Mutating a minibinder against a Geomicrobium AsnC family regulator

The starting design was a 68-residue minibinder modeled against an AsnC family transcriptional regulator from an unclassified Geomicrobium, possibly just one domain of that protein. All structures here were computed, so every effect on binding is a prediction rather than a measurement.

Target sequence: MYLDEIDFSILDELQRNGRKSYRKIASELMLSERVVKHRVNAMLREGVFQFLISVDPSRLATVHVLIWLTTVAGKQDTIARELMDCEQVHFISAYSGDFNLLMRARFKDKKALTAFMNDQLAAMDGILGVTMNIELKTYESSKNRMIRNSLMS

Starting binder sequence: GSKEVLVEEFEDFDELEEALSEMTDENGEPLDPDNVDEPENRVVRQAYDLKEKYGKLPPKYKMYIVFN

In silico complex, binder last:
């Protein structure tokens, strides 16, 4: 794909500031918005560039925990459904045996974890036992990047 | 090698979603995260995949342009 001066002007505008709409680019370049969108789509389709969304690693939750629950008979599903509404909870799984629910949760810091334990879990009816394990380190193989990407959550 | 240019930072997913809603297709229609055969839709699919992965915990989001 050959780029012309319009294409380079659009790329230059895309790089100049943090928030850019195609309407603003069109206004700056005295082009129609349709022309800008068409040129951007052509460049994306041909692989000239791509947009990438990532997260800021400095703001990721830093405390990861596994929490095992023993529930009153018959309360397992009710407790799981209530906990699934908590934003800190990644997943909940049911198990046979004494510890019959497992949840994985993430918290910004230890203060947030403590508040969850004392305020949320302590207030729930039907929890007979709680065991918590704080994740200290995650091990992953650099040789299997597909598995690595799947486990980095 | 790839060149990455940071174009915007967002405090949460709601800010990212608002910014993405201003990016429309050639017909002025919203981008469709389920139709990734069209390359303009892939950035919205990425955003929702990251939302699912990290949930409502407070990550900031960054948008880059990556040149090939």
């Amino acid at each position: 794909m050959y780029l012309d001066e319009i294409d380079f002007s659009i790329l230059d505008e895309l790089q100049r500031n943090g928030r850019k709409s195609y309407r603003k680019i069109a206004s700056e370049l005295m082009l129609s918005e349709r022309v800008v969108k068409h040129r951007v789509n052509a460049m994306l389709r041909e692989g000239v560039f791509q947009f990438l969304i990532s997260v800021d690693p400095s703001r990721l939750a830093t405390v990861h925990v596994l929490i095992w629950l023993t529930t009153v008979a018959g309360k397992q599903d009710t407790i799981a459904r209530e906990l699934m509404d908590c934003e800190q909870v990644h997943f909940i799984s049911a198990y046979s045996g004494d510890f019959n629910l497992l949840m994985r949760a993430r918290f910004k810091d230890k203060k947030a974890l403590t508040a969850f334990m004392n305020d949320q879990l302590a207030a729930m009816d039907g929890i007979l036992g709680v065991t918590m394990n704080i994740e200290l380190k995650t091990y992953e193989s650099s040789k299997n990047r597909m598995i690595r990407n799947s486990l980095m959550s | 090698g790839s060149k990455e240019v940071l174009v915007e930072e967002f405090e949460d997913f709601d800010e990212l979603e608002e910014a993405l809603s201003e990016m429309t297709d050639e017909n002025g229609e919203p981008l469709d995260p389920d139709n990734v055969d069209e390359p303009e839709n892939r950035v919205v699919r990425q955003a929702y995949d990251l939302k699912e992965k990290y949930g409502k915990l407070p990550p900031k989001y960054k948008m880059y342009i990556v040149f090939n």

The binder's second strand ran antiparallel to the target strand around Gln50 to Ser54, joined to it by backbone hydrogen bonds. Binder Met23, Val43 and Met63 covered target Phe51, while binder Leu16 and Leu50 lay against target Ile53. Toward one end of the paired strands, binder Phe67 rested on target Leu11, Gln15 and Phe49. Toward the other, binder Tyr54 and Pro59 met target Val55 and Leu60.

Each design was built from and compared with the best one so far, called the reference. All mutations were in the binder.

1. L16F+K56R+Y64D changed Leu16, which touched target Ile53, Lys56, which touched target Glu87, and Tyr64, whose backbone paired with target Leu52. Predicted affinity decreased sharply, and the mutations were dropped. No reliable bound arrangement emerged. Aspartate is a poor strand former and may have disturbed the pairing, although the other mutations could also have been responsible.

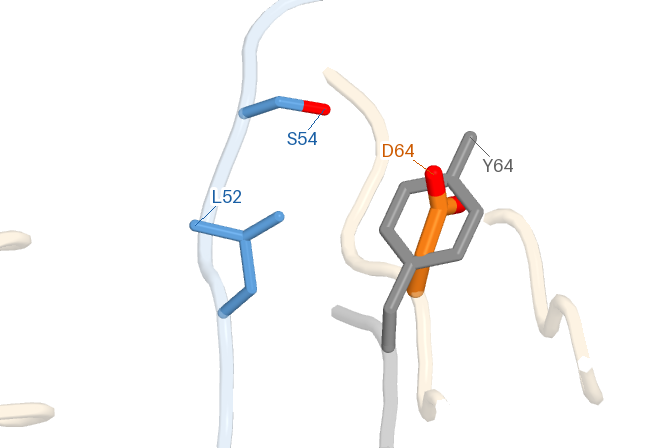
Y64D near target Leu52 and Ser54, with the old side chain in gray, the new one in orange and target residues in blue. In every panel, a dashed line is a polar contact in that particular model; the text counts only contacts that most of the models share.

2. V66Y replaced a valine that lay against target Leu52 and made a backbone hydrogen bond with target Gln50. Predicted binding was essentially unchanged, so valine stayed. The tyrosine kept both interactions and also leaned on Gln50. This position apparently had room for a ring, but the extra contact brought no clear benefit.

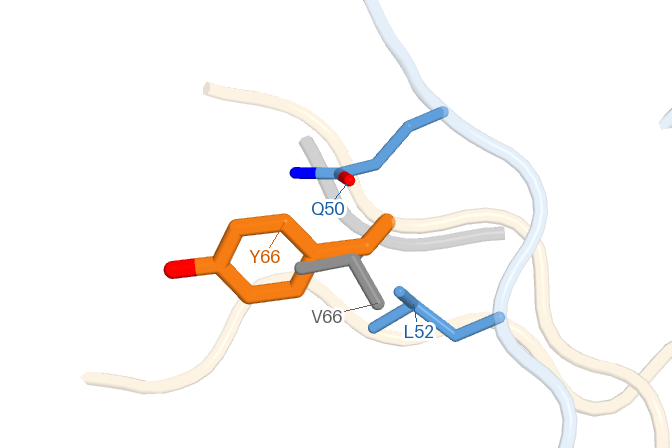
V66Y beside target Gln50 and Leu52.

3. K53H+Y61H+F67D altered Lys53, which grazed target Arg106, Tyr61, which rested on target Val55, and Phe67, which covered target Leu11, Gln15 and Phe49. The combination was computed to be strongly unfavorable and was discarded. The binder could not be placed with confidence. A plausible cause was the carboxylate at 67, since a charge gives up favorable contact with water when it faces a largely nonpolar patch, but that mutation was not isolated.

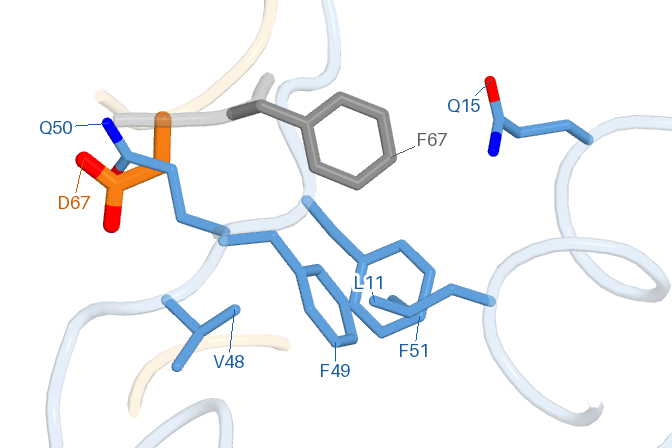
F67D among target Leu11, Gln15, Phe49 and Phe51.

4. L57D exchanged a loop leucine that touched target Gln88 and Arg106. Predicted affinity increased, and this design became the reference. Asp57 stayed against Arg106 and formed a salt bridge with it, while binder Lys56 left target Glu87. The gain belonged to this single mutation, probably because an acid complements a positively charged arginine better than leucine does.

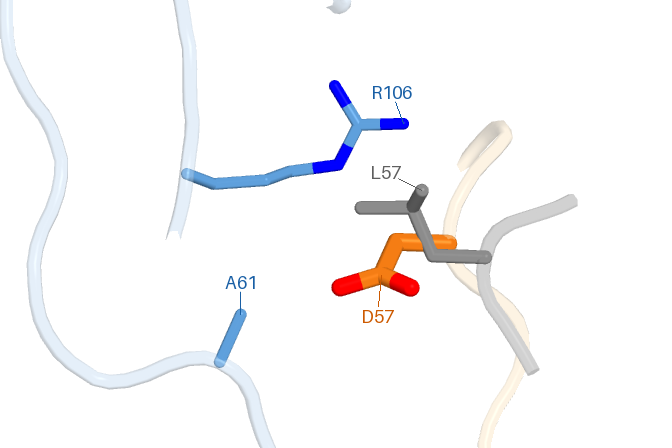
L57D with target Ala61 and Arg106.

5. A19M+V66L+F67L changed Ala19, which touched target Arg19, Val66, which lay on target Leu52, and Phe67, which sat over target Leu11, Gln15 and Phe49. Predicted binding stayed about level, and the reference was retained. Met19 still met Arg19, and Leu66 added contact with target Gln50, but Leu67 only skimmed the patch that phenylalanine had covered. These nonpolar swaps may each have been mild, or their effects may have canceled.

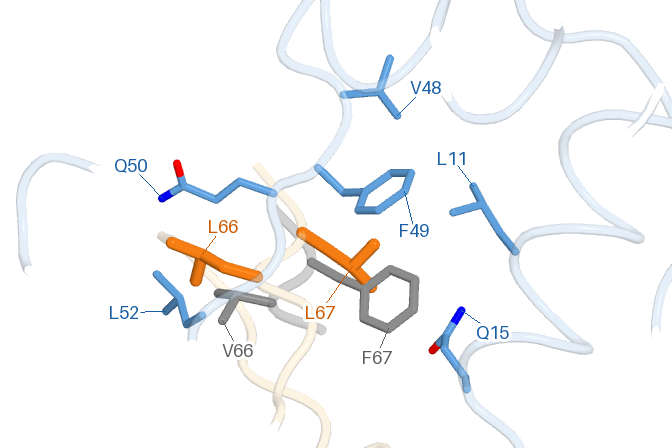
V66L+F67L with target Leu11, Gln15, Phe49, Gln50 and Leu52.

6. E52L+Y54D+I65S replaced Glu52, which had no lasting target contact, Tyr54, which lay on target Val55 and Leu60, and Ile65, which touched target Leu14, Phe49 and Phe51. The design was expected to be a weaker binder and was set aside. The binder shifted, Asp54 had no steady partner, and Ser65 kept only Phe51. Leu52 merely brushed target Val55, probably too little to make up for stripping cover from these hydrophobic surfaces.

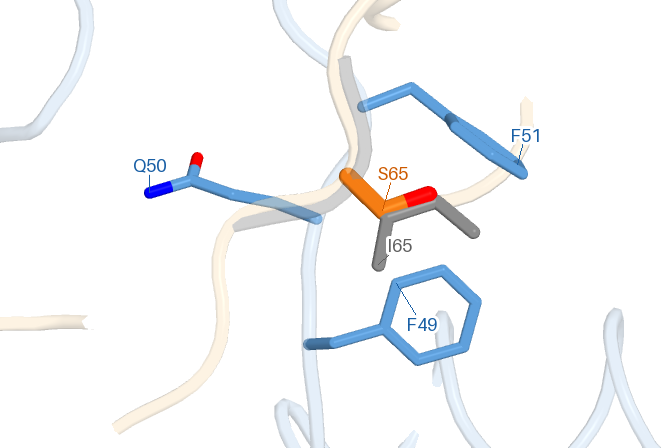
I65S facing target Phe49, Gln50 and Phe51.

7. E22R+D25S+E40D involved Glu22, loosely near target Arg19 and Ser21, Asp25, loosely near target Lys37 and Asn41, and Glu40, which pressed on target Asn41. Predicted affinity hardly moved, and none of the mutations was kept. Asp40 hydrogen-bonded to Asn41 and Ser25 stayed near Lys37, while Arg22 brought a positive charge close to Arg19. The new bond may have offset that repulsion, or water may have damped both effects.

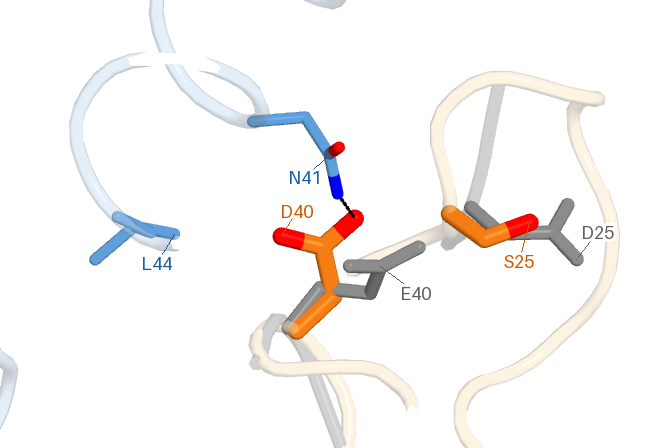
E40D+D25S, shown with target Asn41 and Leu44.

8. T24G+K62R+V66I changed Thr24, which hydrogen-bonded to target Lys37, and the strand residues Lys62 and Val66, whose side chains touched target Asp56 and Leu52, respectively. Predicted binding was improved, and all three mutations entered the reference. Gly24 gave up the hydrogen bond, but Arg62 formed a salt bridge with Asp56, and binder Met23 reached target Tyr22. Ile66 preserved valine's contacts and its strand-friendly beta branching. The salt bridge was a plausible contributor, though the effects could not be separated.

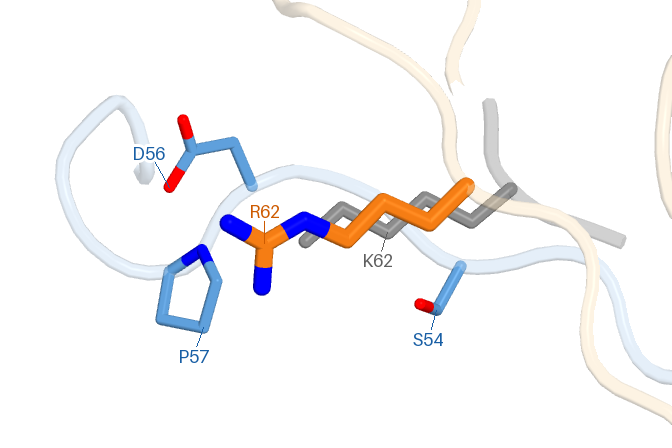
K62R alongside target Ser54, Asp56 and Pro57.

9. D57L+P58D+F67L altered Asp57, which by now only grazed target Ala61, Pro58, whose backbone hydrogen-bonded to target Arg59, and Phe67, still on target Leu11, Gln15 and Phe49. The set was computed to be roughly neutral and was not adopted. Leu57 settled on target Leu60, Asp58 had no stable contact, and Leu67 again fitted loosely. The binder's backbone at 55 and 56 gained hydrogen bonds to target Glu87. This loop seemed able to trade partners, which made the earlier Arg106 salt bridge look dispensable.

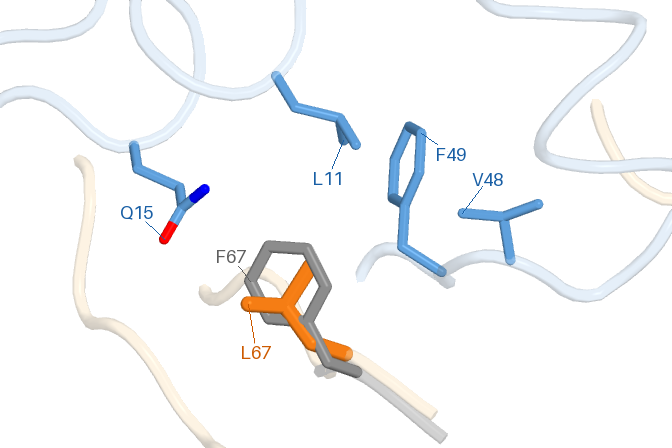
F67L near target Leu11, Gln15, Val48 and Phe49.

10. D25G+E40L+M63L replaced Asp25, at the fringe of target Lys37 and Asn41, Glu40, which touched target Asn41 and formed a salt bridge with target Arg45, and Met63, which spanned target Phe51 and Ile53. Predicted binding was reduced, so the reference stood. Gly25 remained peripheral, Leu40 lost the salt bridge and made only glancing contacts, and Leu63 kept Phe51 alone. Removing acids beside a polar, positively charged target helix was a possible cause.

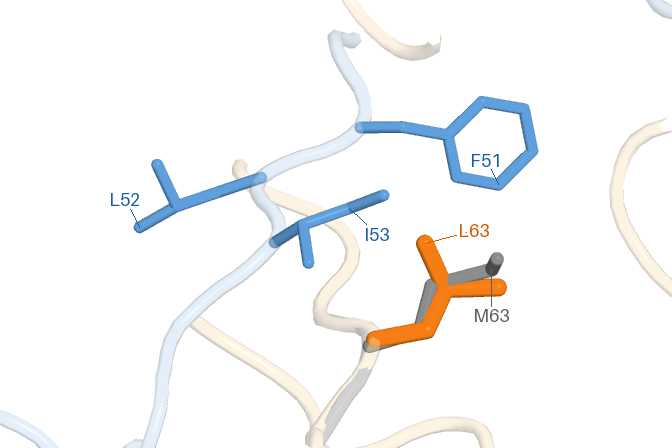
M63L opposite target Phe51, Leu52 and Ile53.

11. E8N+Y54I+I66T changed Glu8, the salt-bridge partner of target Arg19, Tyr54, which covered target Val55 and Leu60, and Ile66, which lay on target Leu52. Predicted affinity decreased, and the design was not carried forward. Asn8 touched Arg19 without the charge pairing, Ile54 reached only Val55, and Thr66 kept its backbone bond but lost Leu52. Each mutation removed an interaction, so the cost may have been shared.

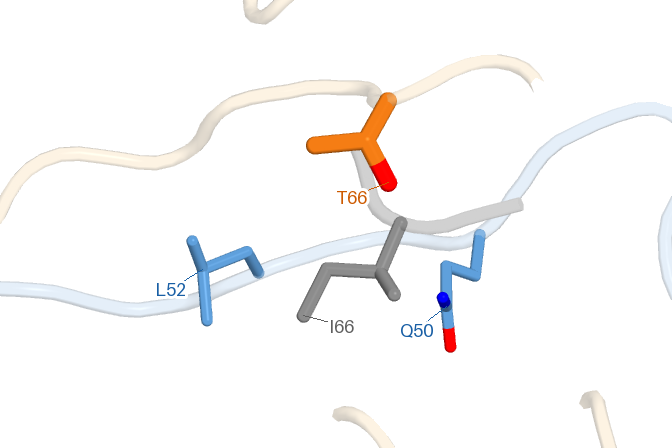
I66T next to target Gln50 and Leu52.

12. K56D reversed the charge of a loop lysine that no longer had a consistent target contact. Predicted binding was effectively unchanged, and lysine was retained. The aspartate found no partner either, although binder Pro59 gained contact with target Arg59. The charge probably mattered little because the side chain lay clear of the target.

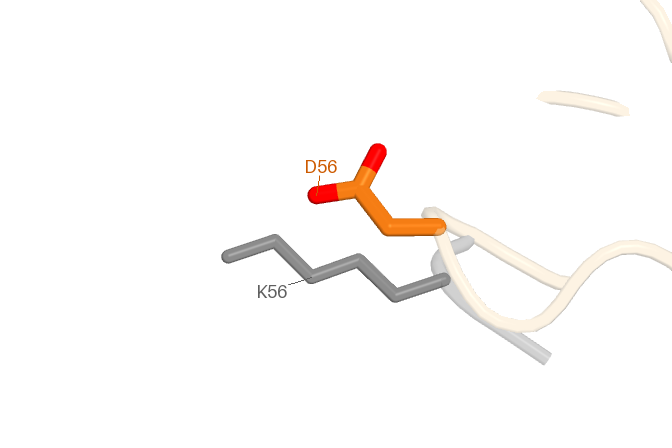
K56D, with no target residue near enough to be drawn.

13. K3E+E26D+M63L changed Lys3, which had no steady target contact, Glu26, which hydrogen-bonded to target His38, and Met63, which touched target Phe51 and Ile53. The design was expected to be a stronger binder and became the reference. Glu3 hydrogen-bonded to target Gln15, Asp26 disengaged, and Leu63 kept Phe51. The binder shifted, bringing its Val7, Met23 and Glu40 to target Gly18, Arg19 and Tyr22, respectively, while salt bridges to target Arg45 were lost. Because M63L also appeared in design 10, the gain probably depended on its companions or on the new seating.

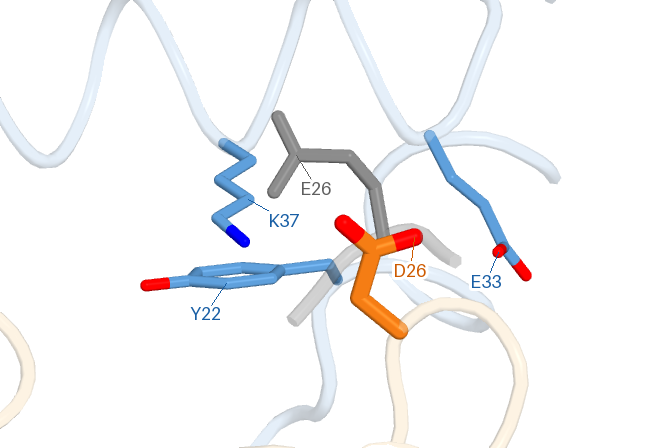
E26D with target Tyr22, Glu33 and Lys37.

14. D26Y+Y54M+I66A replaced the unengaged Asp26, Tyr54, now touching target Val55, and Ile66, which lay across target Gln50 and Leu52. Predicted affinity fell steeply, and the mutations were rejected. Tyr26 met target Ser21 and Met54 reached target Val55 and Leu60, but Ala66 retained side-chain contact only with Leu52. The binder moved, and its Glu40 lost its hydrogen bonds to target Asn41. That loss and the smaller side chain at 66 may have outweighed the added contacts.

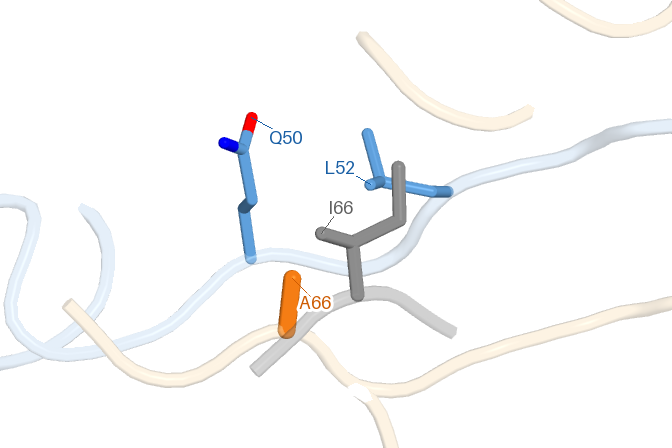
I66A beside target Gln50 and Leu52.

15. V7W+I66L+F67W altered Val7, which touched target Gly18 and Arg19, Ile66, on target Gln50 and Leu52, and Phe67, on target Leu11, Gln15 and Phe49. Predicted binding was greatly reduced, leaving the reference in place. In a shifted complex, Trp7 met target Leu14, Arg19 and Phe51, Trp67 traded Leu11 and Gln15 for target Ile147, and Leu66 kept only its backbone bond. Leucine at 66 had been tolerated in design 5, so the bulky tryptophans were the likelier source of the disturbance.

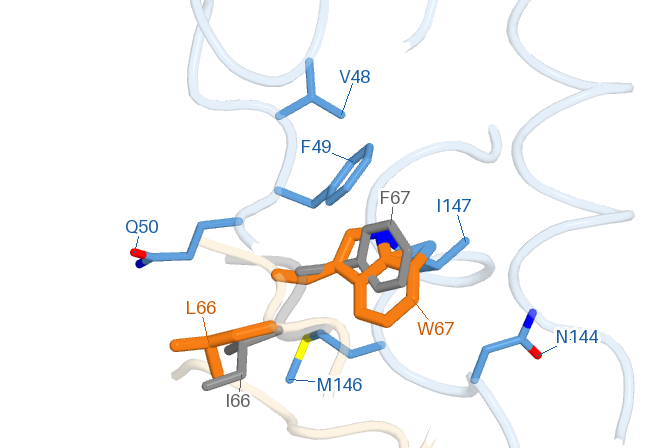
F67W+I66L with target Val48, Phe49, Gln50 and Ile147.

16. E38D+P59N+N68Q changed Glu38, which skirted target Asn41 and Arg45, Pro59, which touched target Val55, and Asn68, which hydrogen-bonded to the backbones of target Gly47 and Val48. This set was computed to be highly unfavorable and was not kept. Asp38 and Asn59 had much the same contacts as before, while the longer Gln68 held Val48 but lost Gly47. Losing that bond and proline's rigidity may have mattered, but the contacts did not explain so large a drop.

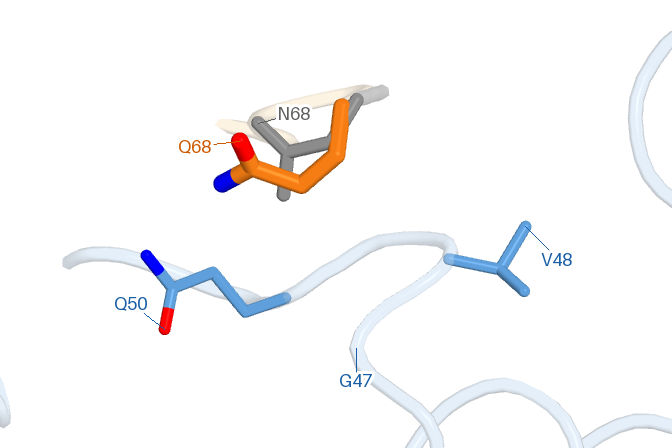
N68Q near target Gly47, Val48 and Gln50.

17. E3L+K60V+I66Q replaced Glu3, which hydrogen-bonded to target Gln15, Lys60, which brushed target Ser54 and Val55, and Ile66, on target Gln50 and Leu52. The design was expected to be a much weaker binder and was discarded. Leu3 lost Gln15, and binder Glu40 lost a hydrogen bond to target Asn41. Val60 gained a backbone bond with target Asp56, and Gln66 added a hydrogen bond to Gln50 while still touching Leu52. These new bonds apparently did not compensate, perhaps because glutamine suited the nonpolar Leu52 less well than isoleucine.

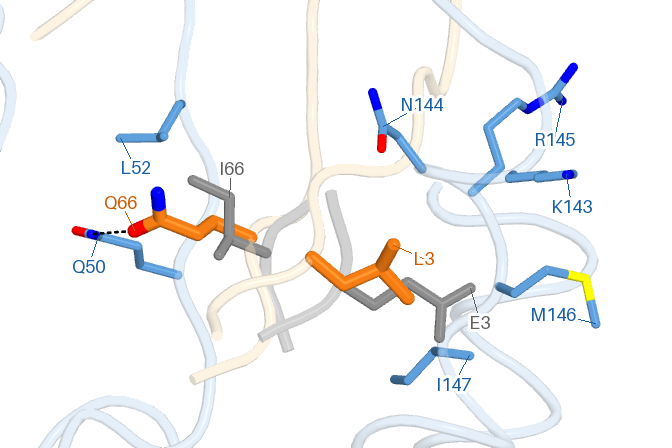
I66Q+E3L, shown with target Gln50, Leu52 and the stretch from Lys143 to Ile147.

Design 13 was the best overall, carrying K3E+T24G+E26D+L57D+K62R+M63L+V66I. Its interface was modeled with confidence, and its predicted affinity was far higher than that of the starting design.

Final binder sequence: GSEEVLVEEFEDFDELEEALSEMGDDNGEPLDPDNVDEPENRVVRQAYDLKEKYGKDPPKYRLYIIFN

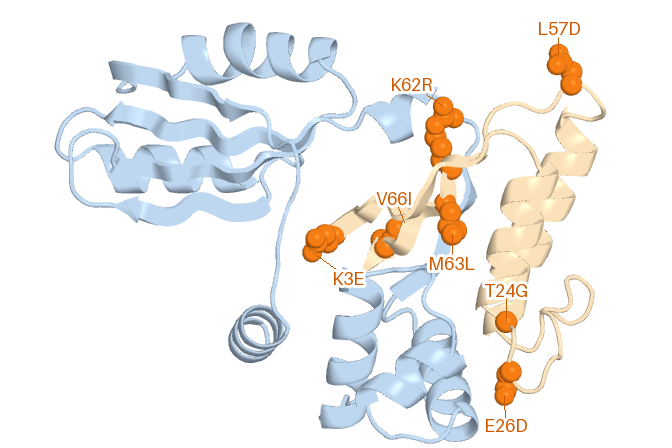
The whole final complex, with the target in pale blue, the binder in pale orange and side chains that differ from the start as orange spheres.

For this target, the predictions favored a binder strand paired with target Val48, Gln50, Leu52 and Ser54, with nonpolar side chains covering target Phe49, Phe51, Ile53 and Val55. Binder positions 16, 23, 43, 50, 54, 61, 63, 65 and 67 supplied that cover. Position 66 accepted valine, isoleucine, leucine or tyrosine, and position 67 accepted phenylalanine or leucine. Asn68 secured the end of the strand at target Gly47.

Around this core, the favored design placed acids at binder positions 3, 8 and 40, facing target Gln15, Arg19 and the Lys37 and Asn41 region. Asp57 and Arg62 arrived with predicted gains, but their salt bridges were absent from the final model, and the charge at binder position 56 made little difference.

Since most mutations came in groups, the cautions are tentative. The predictions favored keeping Tyr54 and Pro59 in the binder and avoiding aspartate in its pairing strand, serine at 65, alanine, threonine or glutamine at 66, and tryptophan at 7 and 67.